User: The target is UPF0125 protein HMPREF1487_06685 from Gammaproteobacteria.

Target sequence: MAERITIEVALALHDEQALIAQEVPVGTTVREALELSGMAERFPKVPIDTLAVGLFGKVIPDADTRVLEAGDRIELYRPLIADPKEARKRRAELAKARKEGGAD

Starting binder: QLSPEEFIERFVERFARFSKERFASEGGVSYEEQVDHTLKTLSRFFGGPSEELLEFIERIIKRVLQ

Here is the predicted structure of the unmutated complex.
């Protein structure tokens, strides 16, 4: 009898955030759950396979083999911004989005 | 439809609620540790948010985790 566990997949980019709850069979790896989640189809312009992957706040190097446990949250982090110009631009865009949403 | 700020608030609430359930099942994690963990993780998601955004996020986290 196949047992299933509940996990979440979270993505937060600049202007796009998503939380997808899903049930997967016991024994499912992090990579498999990402494929099942449909996250790449929802965000086709996002290079999902290049993002750092975390589990419940901890970056992991082994998404292809790491087996999930109930209550895990798979977290897709944007790459670290190494270029100061890009970091400044991104902070400005986040502040603008908050101002537009919060000011009204 | 939700404003951008309302959307962020609901995202953070759901994120923190899932974390709360995980912390409850593990046990041995203090309220302060739960807040710190959740805030650190969300800060990583938002890529170094402004202090104003961090305060907003932290307030929501504390409300959910209490």
């Amino acid at each position: 009898m196949a047992e299933r566990i509940t996990i979440e997949v979270a993505l937060a980019l600049h202007d796009e955030q998503a939380l997808i709850a899903q049930e997967v069979p016991v024994g499912t790896t992090v990579r498999e759950a990402l494929e099942l989640s449909g996250m790449a189809e929802r965000f086709p312009k996002v290079p999902i396979d290049t993002l750092a992957v975390g589990l419940f706040g901890k970056v992991i190097p082994d998404a292809d083999t790491r087996v999930l446990e109930a209550g895990d949250r798979i977290e897709l982090y944007r790459p670290l911004i190494a270029d100061p110009k890009e970091a400044r631009k991104r902070r400005a865009e986040l502040a603008k989005a908050r101002k537009e949403g919060g000011a009204d | 439809q939700l404003s951008p700020e309302e959307f962020i608030e609901r995202f953070v609430e759901r994120f923190a609620r899932f974390s709360k359930e995980r912390f409850a099942s593990e046990g041995g994690v203090s309220y302060e540790e739960q807040v710190d963990h959740t805030l650190k993780t969300l800060s990583r998601f938002f890529g170094g948010p402004s202090e104003e955004l961090l305060e907003f996020i932290e307030r929501i986290i504390k409300r959910v985790l209490q």

Reply: Every structure and outcome here is predicted, and none rests on a measurement.

User: With the starting binder as the template, what does F45M do?

Reply: F45, on binder helix 2, lies against the target's strand residues A10, A12, E75 and Y77. Computed binding goes up with methionine. M45 keeps those partners and adds target L11, while the binder shifts so that its F11 reaches target A12 and A18 and its F15 reaches target A10. A flexible hydrophobic chain may settle better here, outweighing losses such as binder R22's salt bridge to target D72. This mutant becomes the template.

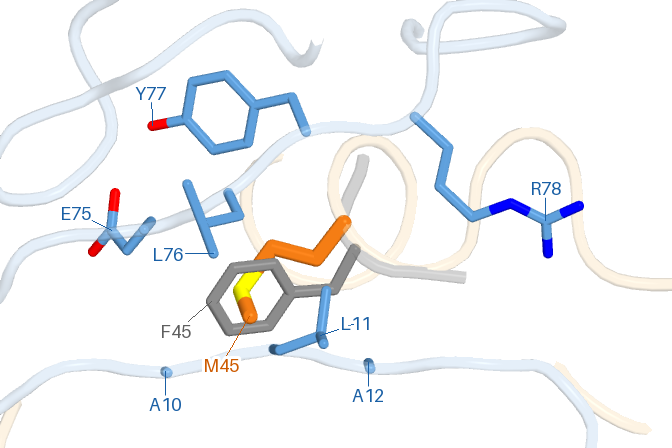
F45M beside target A10, L11, A12, E75 and Y77, with the old side chain gray, the new one orange and target residues blue. Throughout, dashed lines are the polar contacts of just the one model drawn; the description keeps to bonds found in a majority of the models.

User: What about S43F?

Reply: S43, also on helix 2, has no consistent partner on the target. The mutant is predicted to bind worse. F43 reaches target L80, but the binder moves and its F11 loses target A12, Q17 and A18. The new hydrophobic contact probably fails to repay that loss, and S43 stays.

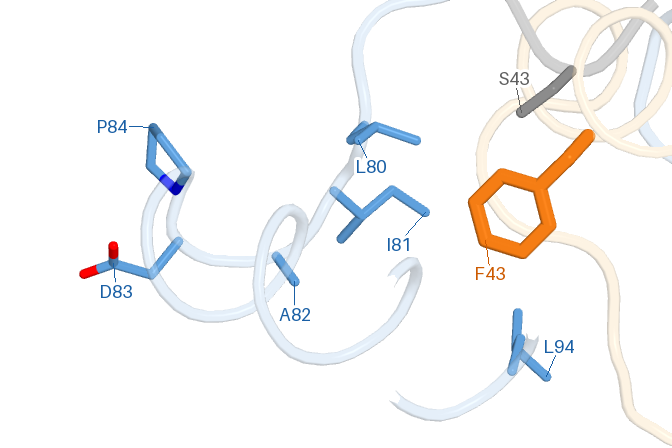
S43F with target L80, I81 and A82.

User: Does reversing a charge with E55R matter?

Reply: E55, on binder helix 3, makes no lasting contact with the target. Predicted affinity is about the same. Arginine finds no partner either, which likely explains why the charge matters so little. The template is unchanged.

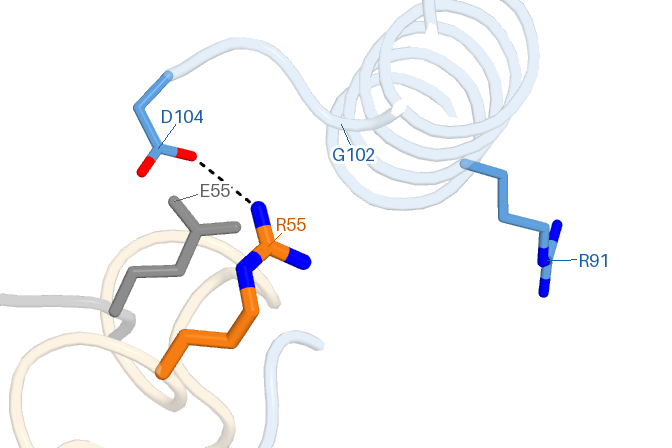
E55R with target R91, G102 and D104.

User: How does R22W fare?

Reply: R22, on binder helix 1, rests against F56 in a target loop. Computed binding goes down sharply. Tryptophan finds no stable contact, the binder shifts, and its S19 and F23 also lose target F56. The rigid ring seems unable to fit where the slender arginine does, unsettling the whole cluster. R22 is kept.

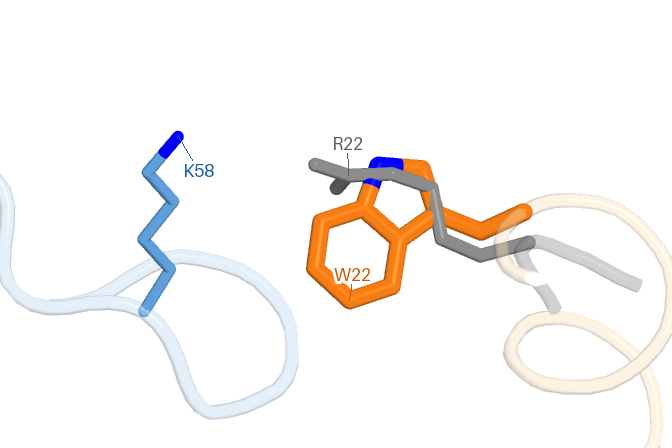
R22W with target K58, the old binder superimposed on the new pose.

User: And F7R?

Reply: F7, on helix 1, only grazes target Q17. The edit is predicted to improve binding. R7 donates a hydrogen bond to the backbone of target D15. A polar side chain plausibly suits this polar loop better than a scarcely used phenyl ring, though the gain need not come from that particular bond. The template is now F7R/F45M.

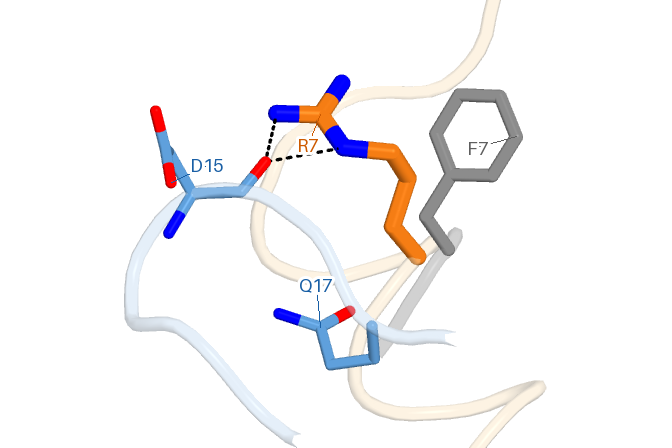
F7R with target D15 and Q17.

User: What happens with H37E?

Reply: H37, on binder helix 2, touches target F56 and hydrogen bonds to its backbone. Predicted affinity decreases. Glutamate keeps neither interaction, binder S19 loses target F56, and binder M45 loses target A12. One likely reason is that a carboxylate offers neither a ring for packing nor a donor for a backbone carbonyl. H37 stays.

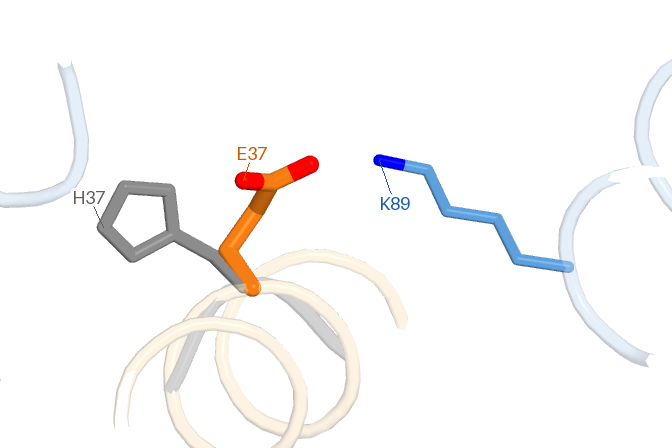
H37E with target K89, the old binder overlaid on the new pose.

User: What is the effect of F11H?

Reply: F11, on binder helix 1, spans target A10, A12, Q17, A18 and L19. This mutant underperforms in silico. Of those residues, histidine holds only Q17 and L19, and binder F46 loses target Q17. The smaller, more polar ring probably covers the alanine-rich strand surface less well, so the template retains F11.

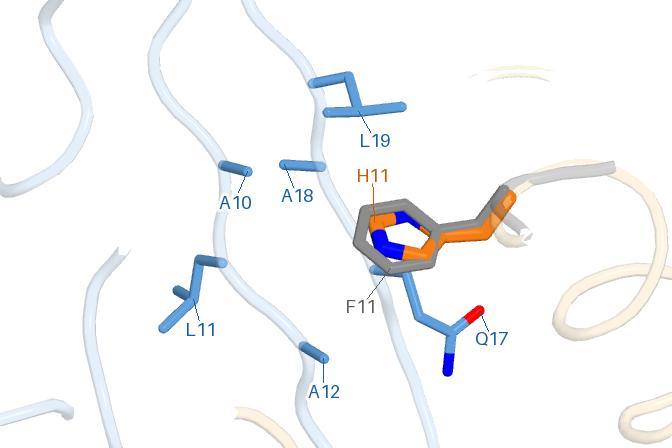
F11H with target A10, A12, Q17, A18 and L19.

User: How about I8Y?

Reply: I8, on helix 1, brushes target H14 and Q17. Tyrosine is predicted to impair binding. It nevertheless hydrogen bonds to the backbone of target H14 and lies against Q17, so the contacts do not explain the decline. The edit is not carried forward.

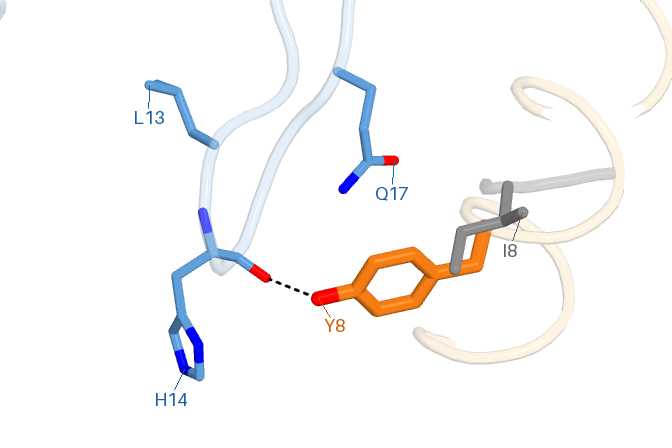
I8Y with target L13, H14 and Q17.

User: What does F18G do?

Reply: F18, on binder helix 1, contacts target E8, F56, G71 and R73. The mutant outperforms the template in silico. Glycine leaves only a faint contact with target R73, so no new interaction accounts for the gain. Perhaps the ring crowds this partly charged patch or shields it from water, but that is conjecture. The template becomes F7R/F18G/F45M.

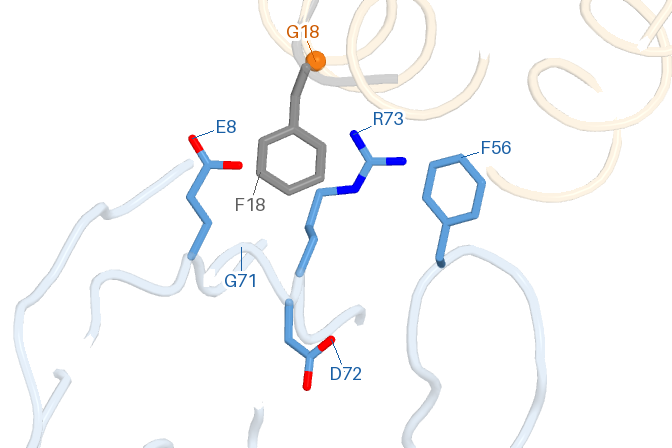
F18G with target E8, F56, G71, D72 and R73.

User: And G27K?

Reply: G27 sits in a binder loop and does not engage the target. Computed binding hardly moves. Lysine makes no regular contact either and presumably points into solvent. The template keeps glycine.

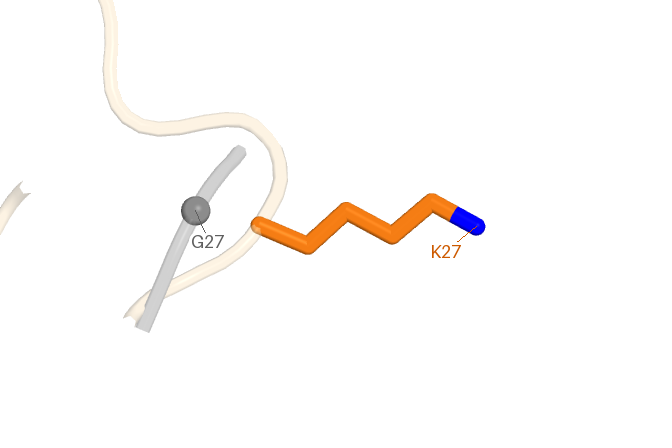
G27K with the old binder overlaid on the new pose and no target residue near enough to show.

User: What comes of L53N?

Reply: L53, on binder helix 3, is just within reach of target H14. The mutant is predicted to bind about as well as the template. Asparagine has the same marginal contact, suggesting that the interface depends little on a hydrophobic group here. L53 remains.

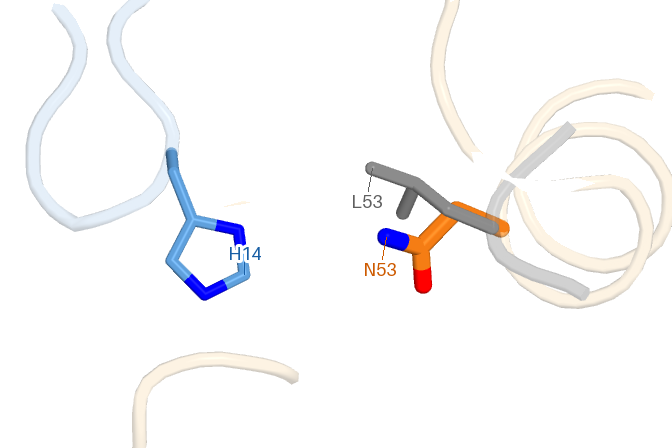
L53N with target H14.

User: What is the prediction for F46P?

Reply: F46, at the end of binder helix 2, sits against target A12, L13 and Q17. Computed binding goes down. Proline keeps target L13 and trades the other two for L11, L51 and Y77, while binder M45 loses target Y77. New backbone hydrogen bonds link binder S43 and M45 to target R78, and binder G47 to target A12. Proline probably reshapes the end of the helix, and the added bonds do not seem to make up for the lost aromatic packing. F46 is retained.

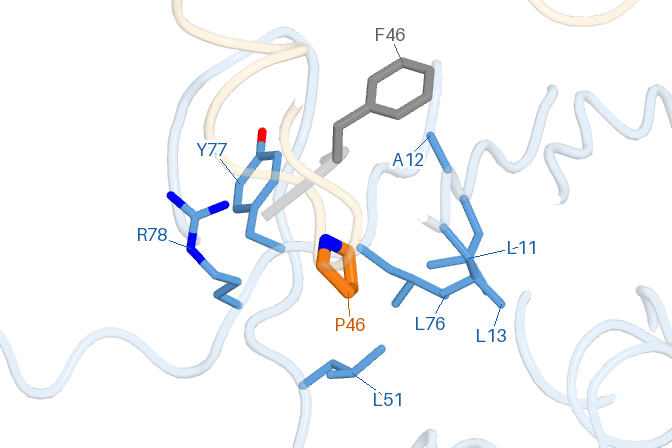
F46P with target L11, A12, L13, L51, Y77 and R78, the old binder superimposed on the new pose.

User: How does R14E compare?

Reply: Binder R14, on helix 1, leans on target L19 and hydrogen bonds to its backbone. Predicted affinity is essentially unchanged. Glutamate loses the bond but still touches L19. The carbon portion of either side chain may be enough, with the bond adding little over hydration. The edit is left out.

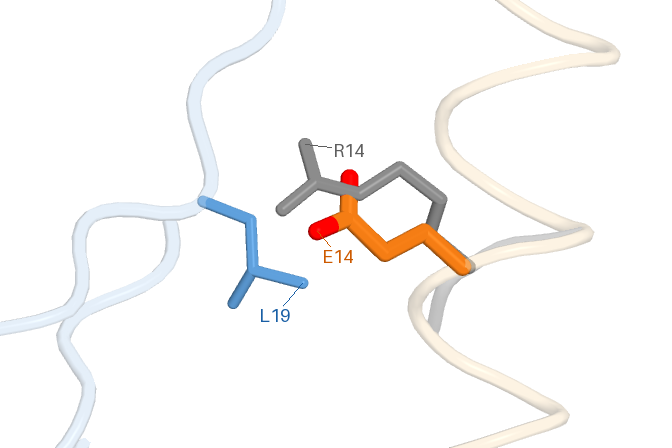
R14E with target L19.

User: What about F11Q?

Reply: The template's F11 covers target A10, A12 and the stretch from Q17 to L19. With glutamine, predicted affinity decreases steeply. Q11 keeps target A12 and Q17 and hydrogen bonds to the backbones of L13 and E16, but gives up A10, A18 and L19. Binder F46 also loses target L13 and Q17. As with histidine, a polar group appears to be a poor substitute for broad nonpolar coverage, even with added hydrogen bonds. F11 stays.

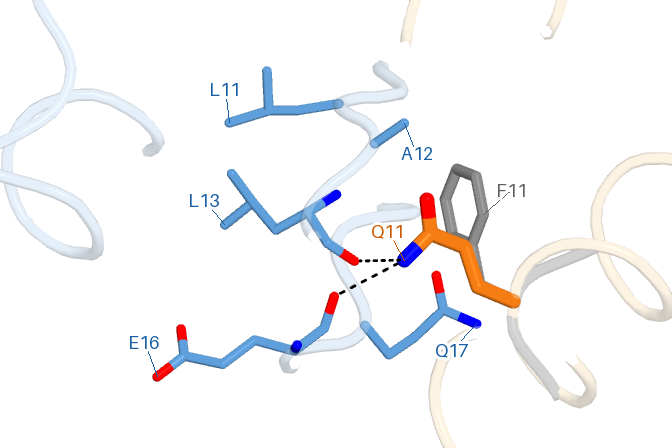
F11Q with target A12, L13, E16 and Q17, the old binder overlaid on the new pose.

User: How does R7K fare?

Reply: R7, on binder helix 1, hydrogen bonds to the backbone of target D15. The mutant performs on a par with the template in silico. Lysine lacks that bond and only skims target D15 and Q17. This suggests that arginine's advantage over phenylalanine owes more to its polar character than to the bond itself. The template keeps R7.

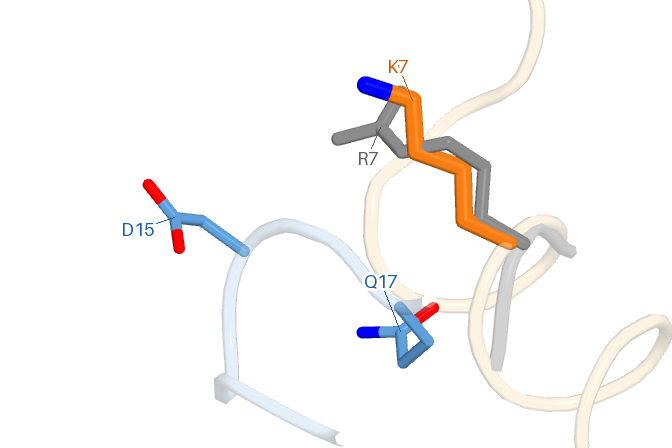
R7K with target D15 and Q17.

User: And R44Q?

Reply: R44, on binder helix 2, lies against target Y77, hydrogen bonds to the backbone of target G57 and pairs its own backbone with that of target R78. Computed binding stays about level. Glutamine drops the bond to G57 but preserves the other two interactions, which apparently need no positive charge. R44 remains in the template.

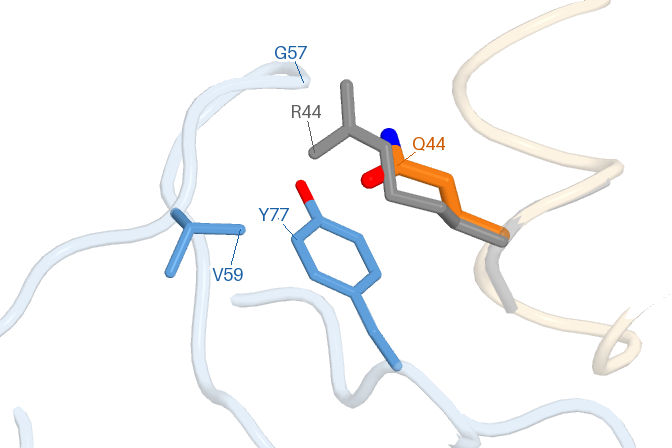
R44Q with target G57, V59 and Y77.

User: What does I8M do?

Reply: Binder I8 makes only light contact with target H14 and Q17. The edit is predicted to leave binding much as it is. Methionine lies more fully against both residues. Taken with the tyrosine mutant, this suggests that extra contact at this polar edge brings little benefit. The edit is not adopted.

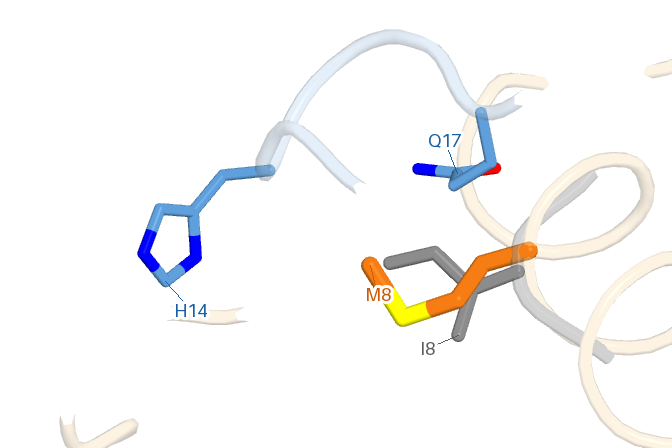
I8M with target H14 and Q17.

User: What happens with S19W?

Reply: S19, on binder helix 1, touches target F56 and hydrogen bonds to target R73. The mutant is predicted to bind far worse. Tryptophan contacts target F56 and G57 and bonds to E75 in place of R73. Meanwhile, binder H37 loses its bond to the backbone of target F56, binder F15 loses target A10, and binder M45 loses target L11. The large ring likely acts as a wedge in a space suited to a small residue. S19 is kept.

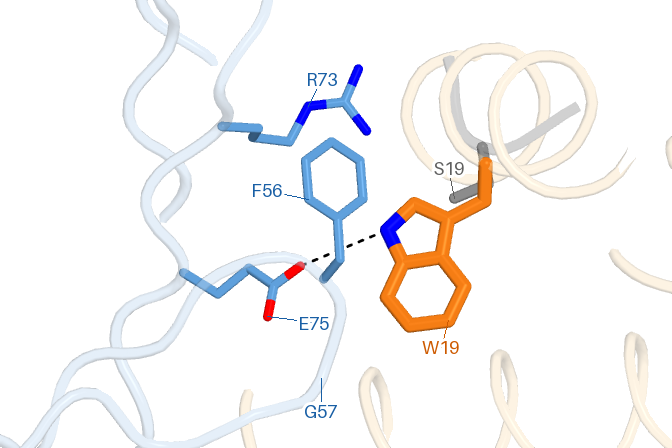
S19W with target F56, G57, R73 and E75.

User: How about R7H?

Reply: The template's R7 reaches the backbone of target D15 with a hydrogen bond. Predicted affinity shows no real change. Histidine gives up the bond and just grazes target Q17, much as the starting phenylalanine does. Contacts alone therefore do not separate these residues, but the similar outcomes for arginine, lysine and histidine fit a general preference for a polar side chain. R7 stays.

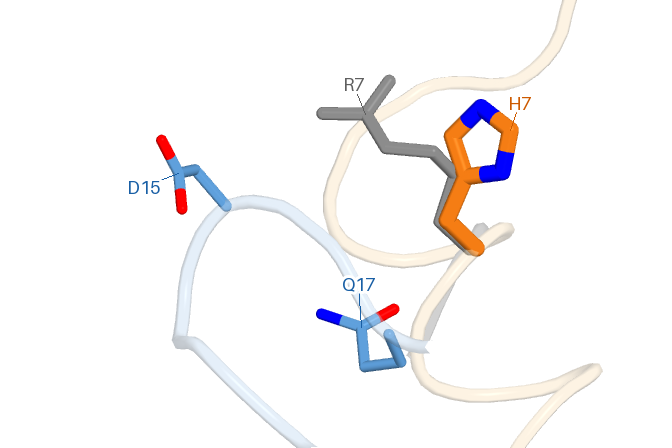
R7H with target D15 and Q17.

User: Which design ranks highest overall?

Reply: It is the template carrying F7R/F18G/F45M. It is predicted to bind far better than the starting binder, and its interface is modelled with confidence.

Final sequence: QLSPEERIERFVERFARGSKERFASEGGVSYEEQVDHTLKTLSRMFGGPSEELLEFIERIIKRVLQ

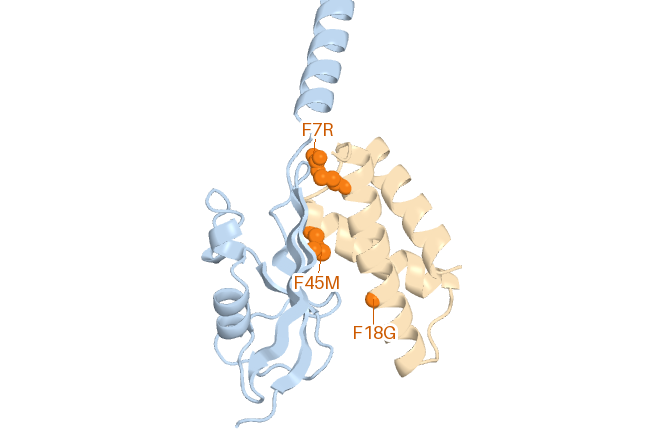
The whole final complex, with the target pale blue, the binder pale orange and the edits F7R/F18G/F45M as orange spheres.

User: What does this target want from a binder?

Reply: The predictions favor nonpolar coverage of the target strands around A10, A12 and L19, supplied by binder F11, F15, M45 and F46. Phenylalanine is preferred over polar replacements at position 11 and over proline at 46, while flexible methionine does better than phenylalanine at 45.

They also favor an intact cluster around target F56, made of binder S19, R22, F23 and H37. That appears to call for a small residue at 19, a slender one at 22 and a ring able to donate a hydrogen bond at 37. Nearby, glycine is preferred over phenylalanine at binder position 18, and a polar residue suits position 7, beside the target's D15 loop.

Binder positions 14, 27, 44, 53 and 55 tolerate the edits tried, and position 8 accepts methionine but not tyrosine. The largest predicted losses come from tryptophan at 19 or 22 and glutamine at 11. More generally, the predictions argue against adding a contact, as S43F and F46P do, when it disturbs the existing packing on the target's strands.